# Side-chain replacements in a minibinder for EutM

The target is the ethanolamine utilization protein EutM from Planctomycetia.

Target sequence: MNQALGLVETKGLLALIEATDAMAKAANVEITKRIDIGGAFCTTVVTGDVGSVRAAVEAGAAAAAQVGELVGSHVIARPSEGLVEAFINK

Starting binder sequence: SDEELSRLLIIKMEAAREDISDEELKEAMREVREIARENPDDEDVQSMAKSLLKIMSYKLAAQNQ

Predicted structure:
Amino acid sequence: MNQALGLVETKGLLALIEATDAMAKAANVEITKRIDIGGAFCTTVVTGDVGSVRAAVEAGAAAAAQVGELVGSHVIARPSEGLVEAFINK
Amino acid sequence: SDEELSRLLIIKMEAAREDISDEELKEAMREVREIARENPDDEDVQSMAKSLLKIMSYKLAAQNQ
């Protein structure tokens, strides 16, 4: 995977839905994974070039905070080979 | 750095397994704490580790009710 990863994590599915919509509208990114740890804690992972991913994460985090509880947001500009392998095998 | 953030995301995906045992979850939390300790000046690592530990603590407590 040669692309950056962006994460927006919320407490509450509604906030995550709003964040995901905002991410998709803000930049040319692909939504690749949803991580549900348990309880109401859920995360959307997006991919794209680093500029697009940063723009998407910024928009998604803002949207989540407006409607609910933003837990965190992160950009991994150059994901490690080990992470790429974990994504493929999971 | 990106390498540490990558490690944290791998741990997050492992922590999300429905069948993760208490022992596996506790070990994952120790690993997250070690990564944070090793990178005290990396704000991104500190932020991701803090939120992940909070969520993993919640999951561990819920599994033991």

All structures and outcomes here are computed predictions rather than measurements, and real binding may differ.

## Phenylalanine in place of Leu5, alanine in place of Tyr58

In the starting binder, the first parent, Leu5 of helix 1 rests on target Ile76, and Tyr58 of helix 3 on target Gly39 and Phe41. With phenylalanine and alanine in their places, the predicted interaction is severely undermined, and the parent is kept.

Phe5 still meets Ile76, but Ala58 has no steady partner. Binder Asp2 also loses target Ala77, and binder Leu9 loses Ile76. Both the uncovering of Phe41 and crowding around Ile76 may contribute.

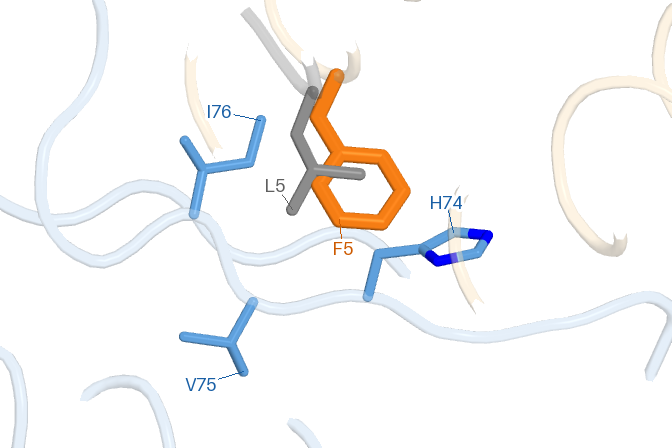
Phenylalanine in place of Leu5 near target His74, Val75 and Ile76, with the old side chain gray, the new one orange and target residues blue. Only one of the repeated predictions is pictured each time, with dashes for its possible hydrogen bonds; the text follows the consensus of the predictions, so the two can differ.

## Threonine in place of Leu5, isoleucine in place of Leu9

Binder Leu5 touches target Ile76, while Leu9, a turn along, sits among target Leu7, Ile76, Leu83 and Phe87. The mutant's modelled interface is likely worse than that of the parent, which stays.

Thr5 keeps Ile76 but Ile9 loses it. Binder Asp2 parts from target Ala77, although binder Met13 gains target Ala86. Side chains branched near the backbone may fit this hydrophobic patch less well than leucine.

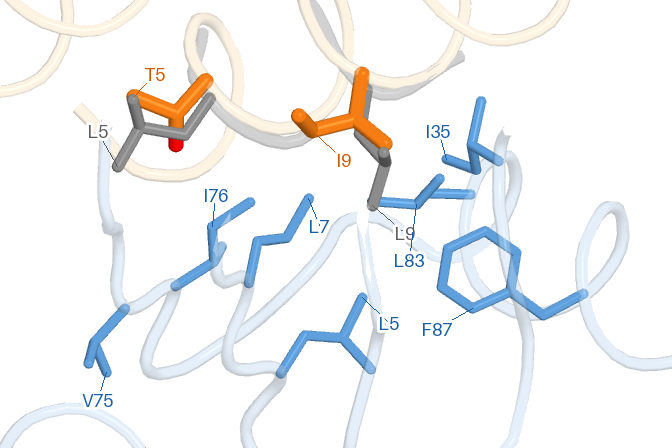
Isoleucine in place of Leu9 and threonine in place of Leu5, with target Leu7, Ile76, Leu83 and Phe87.

## Aspartate in place of Leu5, glycine in place of Leu9

The same two binder leucines, which share target Ile76, become aspartate and glycine. The pair is predicted to be detrimental to binding and is dropped.

Asp5 remains against Ile76, Gly9 only grazes target Leu83 and Phe87, and binder Lys12 picks up target Leu7. Lost hydrophobic cover is a likely cause, and glycine may also loosen the helix.

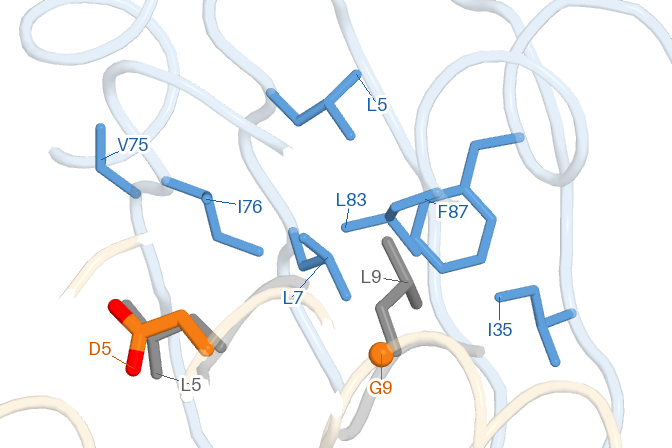
Glycine in place of Leu9 and aspartate in place of Leu5, with target Ile76, Leu83 and Phe87.

## Lysine in place of Leu9, glycine in place of Ser47

Binder Leu9 occupies the hydrophobic patch, whereas Ser47 of helix 3 merely brushes target His74. In brief, the forecast for this mutant is much worse, and the parent stands.

The binder cannot be placed reliably, so its new contacts are unknown. The cost of burying a charge at position 9 is a plausible explanation.

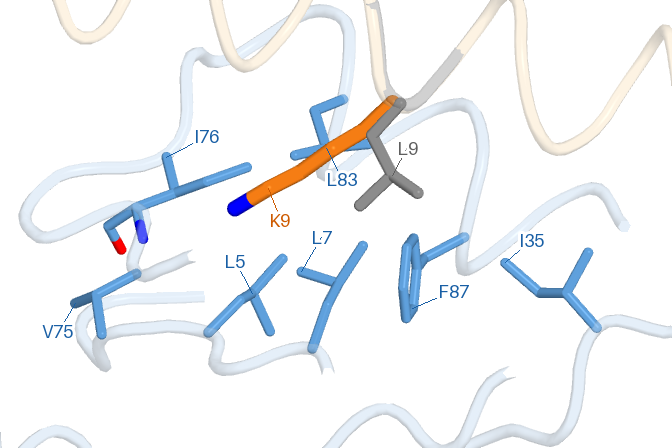
Lysine in place of Leu9, overlaid on the parent's pose, with target Leu7, Ile76, Leu83 and Phe87.

## Leucine in place of Lys12, phenylalanine in place of Met48

Binder Lys12, in helix 1, forms a salt bridge with target Glu9 and touches target Ile35 and Thr43. Met48, in helix 3, lies against target His74. Set against the parent, the mutant shows superior predicted binding and becomes the new parent.

Leu12 meets target Ile37, and Phe48 spans target Leu7 and His74. Binder Ser51 gains contact with target Val71 and a hydrogen bond to His74, while binder Lys54 forms a salt bridge with target Glu69. Closer engagement of helix 3 appears to outweigh the lost charge pair.

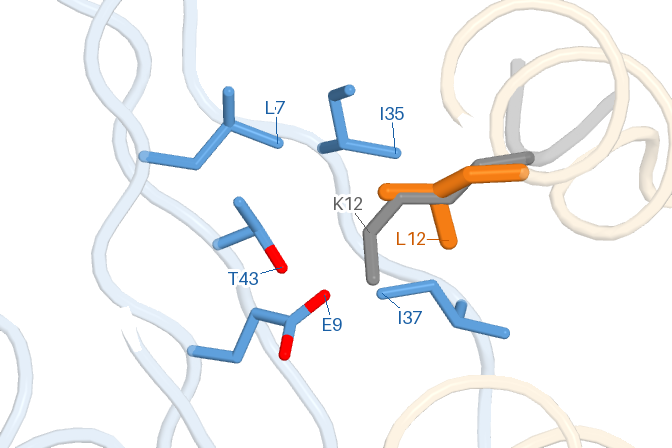
Leucine in place of Lys12, with target Glu9, Ile35, Ile37 and Thr43.

## Histidine in place of Phe48, methionine in place of Ser51

Binder Phe48 covers target Leu7 and His74, and binder Ser51 hydrogen-bonds to target Glu9 and His74. The two replacements greatly weaken the computed interaction, and neither is retained.

His48 hydrogen-bonds to His74 but leaves Leu7. Met51 touches target Glu9, Val71, Gly72 and His74 without serine's hydrogen bonds, and binder Ile55 loses Val71. Added bulk probably cannot make up for the lost polar bonds and the exposure of Leu7.

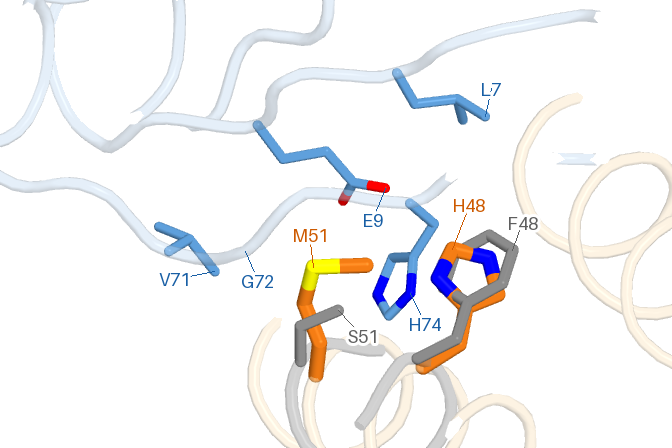
Methionine in place of Ser51 and histidine in place of Phe48, with target Leu7, Glu9, Val71 and His74.

## Methionine in place of Ile55, phenylalanine in place of Met56

In binder helix 3, Ile55 contacts target Ile37, Phe41 and Val71, while Met56 has no steady partner. The mutant's predicted interface is likely better than the parent's, and both replacements carry forward.

Met55 keeps those contacts and adds target Glu9, and Phe56 reaches Ile37. A flexible chain beside a new ring may cover this surface more fully.

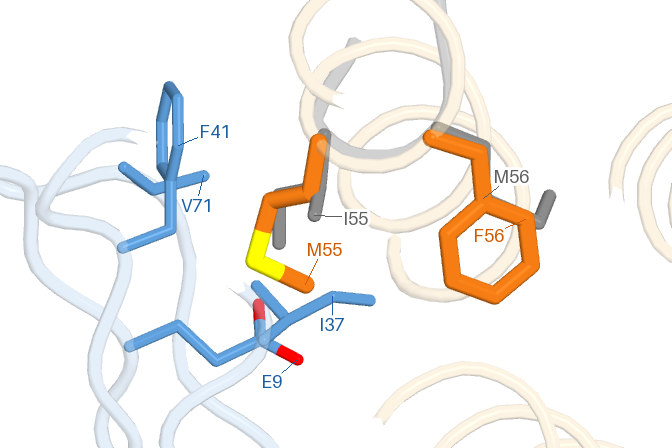
Methionine in place of Ile55 and phenylalanine in place of Met56, with target Glu9, Ile37, Phe41 and Val71.

## Histidine in place of Ser47, glutamate in place of Met55

Binder Ser47 skims target His74, and binder Met55 lies among target Glu9, Ile37, Phe41 and Val71. These replacements are expected to be roughly neutral for binding, so the parent remains.

His47 stays peripheral. Glu55 retains Phe41 and Val71 but leaves Ile37, which binder Leu12 now contacts, and brings a like charge near Glu9. The contacts do not explain why that repulsion is tolerated.

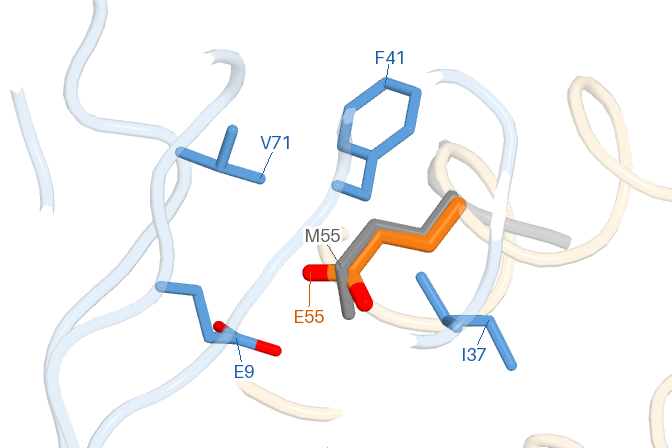
Glutamate in place of Met55, with target Glu9, Ile37, Phe41 and Val71.

## Proline in place of Asp2, valine in place of Ala15

In binder helix 1, Asp2 lies along target Ile76, Ala77 and Arg78, hydrogen-bonding to the backbone of the latter two. Ala15 scarcely reaches target Ile37. In a word, the prediction is worse, and the parent is kept.

Val15 settles on Ile37, but Pro2 touches only Arg78, and binder Leu9 loses target Leu7. Proline's inability to make aspartate's hydrogen bonds is the likely cost.

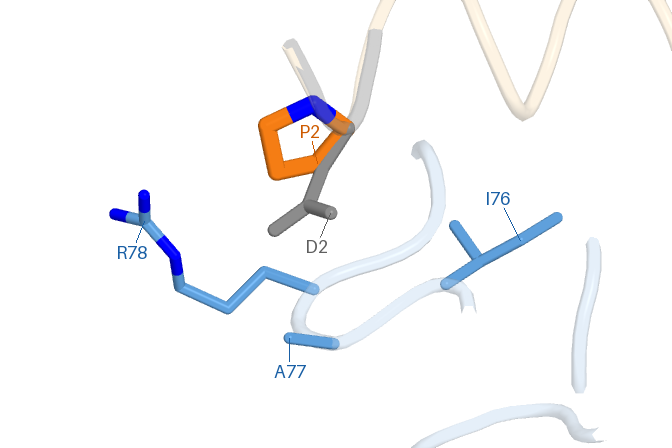
Proline in place of Asp2, with target Ile76, Ala77 and Arg78.

## Leucine in place of Ser6, aspartate in place of Leu9

Binder Ser6 hydrogen-bonds to the backbone of target Ser80 and touches target Leu83, next to the patch under binder Leu9. Compared with the parent, the mutant has far inferior predicted binding and is set aside.

No dependable arrangement of the complex emerges. Leucine lacks serine's hydroxyl and aspartate would face nonpolar residues, so either could unseat helix 1.

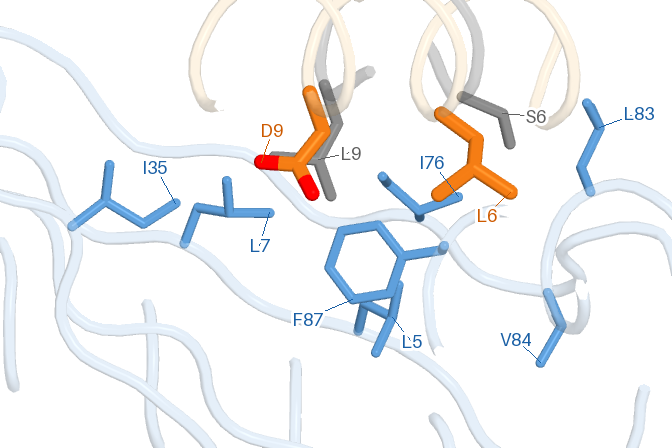
Leucine in place of Ser6 and aspartate in place of Leu9, with target Leu7, Ile76, Leu83 and Phe87.

## Histidine in place of Tyr58, serine in place of Gln65

Binder Tyr58 leans on target Phe41, while the binder's terminal Gln65 makes no lasting contact. With these replacements the modelled interaction is reinforced, and the mutant becomes the parent.

His58 still leans on Phe41, and Ser65 remains free. A smaller ring apparently suffices, but the contacts leave the gain unexplained.

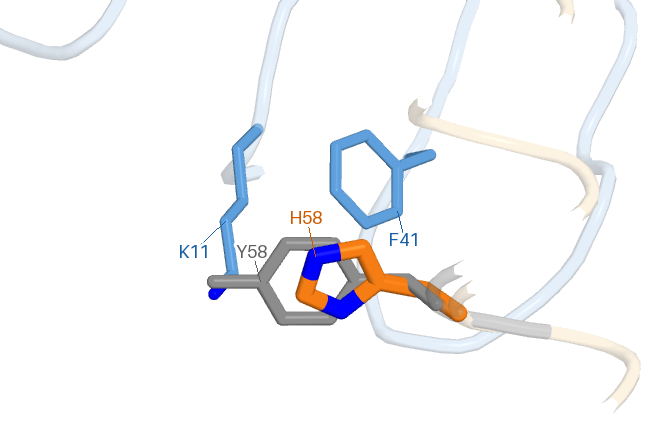
Histidine in place of Tyr58, with target Lys11 and Phe41.

## Tyrosine in place of both Asp2 and Phe48

Binder Asp2 bonds to the backbone of target Ala77 and Arg78, and binder Phe48 covers target Leu7 and His74. The computed interface is likely far worse than that of the parent, which stays.

The mutant's position is too uncertain to assign contacts. Loss of the aspartate's bonds and a hydroxyl near Leu7 are both possible causes.

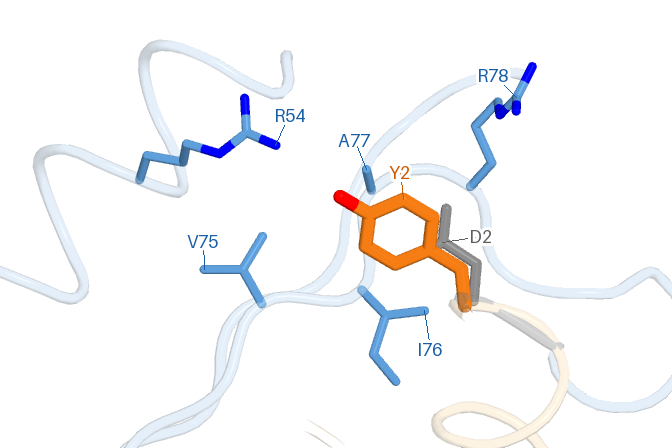
Tyrosine in place of Asp2, overlaid on the parent's pose, with target Ile76, Ala77 and Arg78.

## Leucine in place of Ile10, tyrosine in place of Phe48

Binder Ile10, in helix 1, touches target Leu83, and binder Phe48 bridges target Leu7 and His74. This pair of replacements is predicted to harm binding and is not adopted.

Leu10 keeps Leu83, but Tyr48 trades Leu7 for target Glu9. Binder Leu12 gains target Ile37, and binder Met13 loses target Lys33. As with histidine, a more polar ring at position 48 leaves Leu7, suggesting that this contact matters.

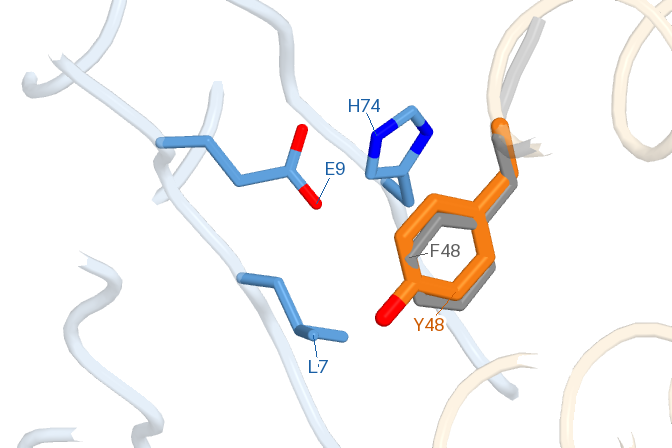
Tyrosine in place of Phe48, with target Leu7, Glu9 and His74.

## Glutamine in place of both Leu5 and Leu12

In the current parent, Leu5 rests on target Ile76 and Leu12 on target Ile35. Put simply, the mutant is predicted to be worse, and the parent stands.

Both glutamines keep those partners, and Gln12 adds a hydrogen bond to target Thr43. However, binder Ser6 loses target Leu83, and binder Ser51 loses target Val71. The new bond may not repay the cost of holding amides against nonpolar side chains.

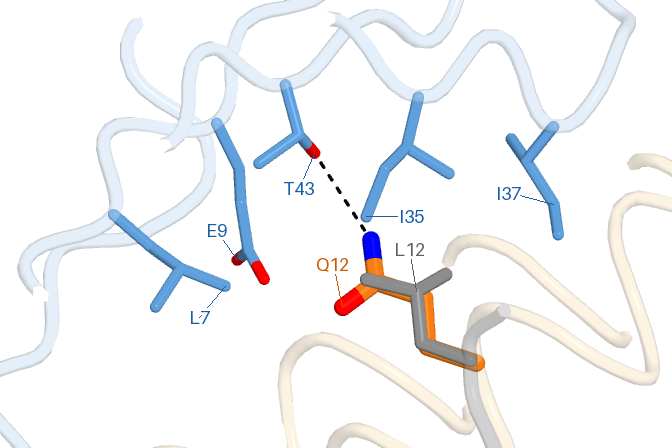
Glutamine in place of Leu12, with target Ile35, Ile37 and Thr43.

## Leucine, arginine, threonine and alanine in place of Glu3, Leu5, Ile10 and Leu12

Along binder helix 1, Glu3 grazes target Ser80, while Leu5, Ile10 and Leu12 contact target Ile76, Leu83 and Ile35, respectively. Beside the parent, the mutant's computed binding is markedly inferior, and all four replacements are dropped.

Arg5 keeps Ile76 and hydrogen-bonds to the backbone of target Val75, but Leu3, Thr10 and Ala12 hardly reach the target. Binder Ser6 and Ser51 again lose target Leu83 and Val71. Thinner packing along the helix probably contributes.

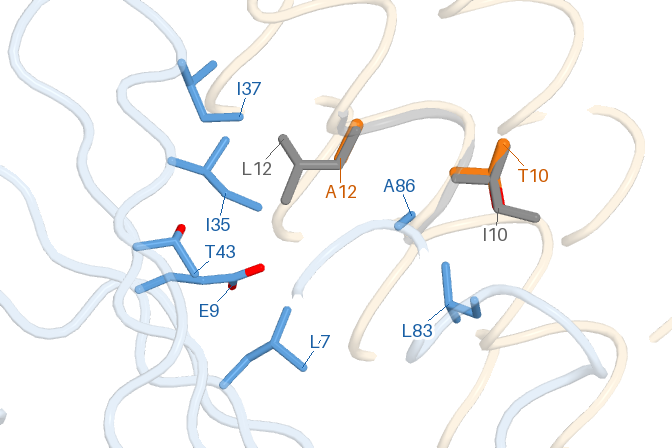
Alanine in place of Leu12 and threonine in place of Ile10, with target Ile35, Ile37 and Leu83.

## Threonine, valine, aspartate and tyrosine in place of Leu12, Ile20, Glu38 and Lys54

Binder Leu12 touches target Ile35, and binder Lys54 lies on target Phe41 while forming a salt bridge with target Glu69. The binder's Ile20, in a loop, and Glu38, in helix 2, have no steady target contact. Together the replacements strengthen the predicted interaction, giving a new parent.

Tyr54 contacts target Phe41 and Val71 and hydrogen-bonds to Glu69. Thr12 meets target Ile37, while Val20 and Asp38 remain unengaged. Binder Lys59 gains target Gly38, and binder Ser51 loses Val71. Tyrosine's ring and hydroxyl plausibly suit this mixed surface, though its contribution is not isolated.

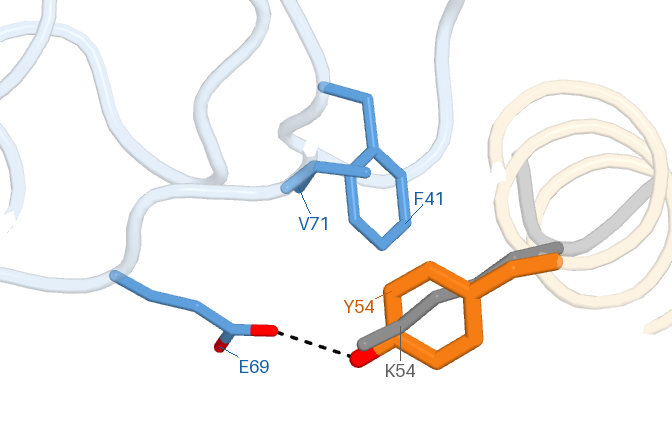
Tyrosine in place of Lys54, with target Phe41, Glu69 and Val71.

## Proline, arginine, serine and leucine in place of Asp2, Ile10, Ala15 and Tyr54

In the binder, Asp2 bonds to target Ala77 and Arg78, Ile10 touches target Leu83, Ala15 skims target Ile37, and Tyr54 engages target Phe41, Glu69 and Val71. The mutant's modelled interface is likely much worse, so the parent is retained.

Pro2 touches only Arg78, without hydrogen bonds, and the other new residues make only glancing contacts. Binder Ser6 loses Leu83, and binder Met13 loses target Lys33. Both contacting helices seem to loosen at once.

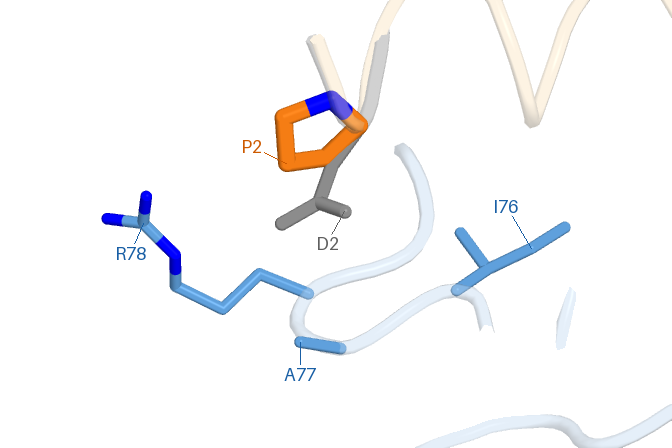
Proline in place of Asp2, with target Ile76, Ala77 and Arg78.

## The resulting design

The best design carries Thr12, Val20, Asp38, Phe48, Tyr54, Met55, Phe56, His58 and Ser65. It is predicted to bind far better than the starting binder, with a confidently modelled interface.

Final sequence: SDEELSRLLIITMEAAREDVSDEELKEAMREVREIARDNPDDEDVQSFAKSLLYMFSHKLAAQNS

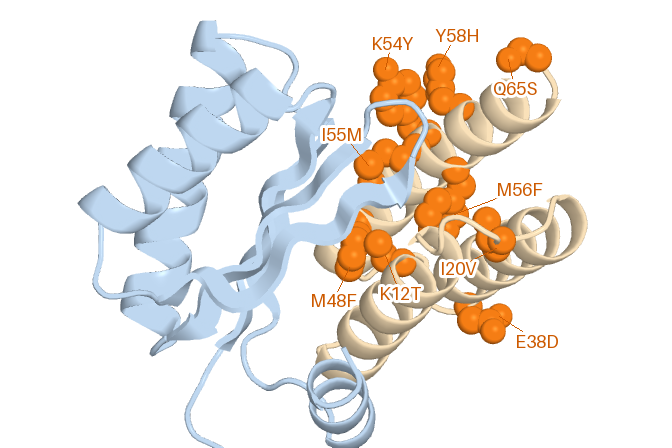
The whole final complex, with the target pale blue, the binder pale orange and side chains that differ from the start as orange spheres.

## What EutM asks of a binder

Because the replacements come in groups, preferences at single positions are inferences. On binder helix 1, the predictions favor aspartate at 2 and serine at 6 to hydrogen-bond with the target backbone at Ala77, Arg78 and Ser80. They favor leucines at 5 and 9 and isoleucine at 10 over the patch formed by target Leu7, Ile76, Leu83 and Phe87, with threonine or leucine at 12 near target Ile35 and Ile37.

On helix 3, they favor phenylalanine at 48 across target Leu7 and His74, and a small hydrogen-bonding serine at 51. Tyrosine at 54, methionine at 55, phenylalanine at 56 and a ring such as histidine at 58 cover target Ile37, Phe41 and Val71, while binder Lys59 bonds to the backbone of Ile37.

The predictions argue against charge or glycine at binder position 9, polar rings at 48, and thinning the hydrophobic face of helix 1. They also disfavor giving up the hydrogen bonds at 2, 6 and 51, even for a larger side chain.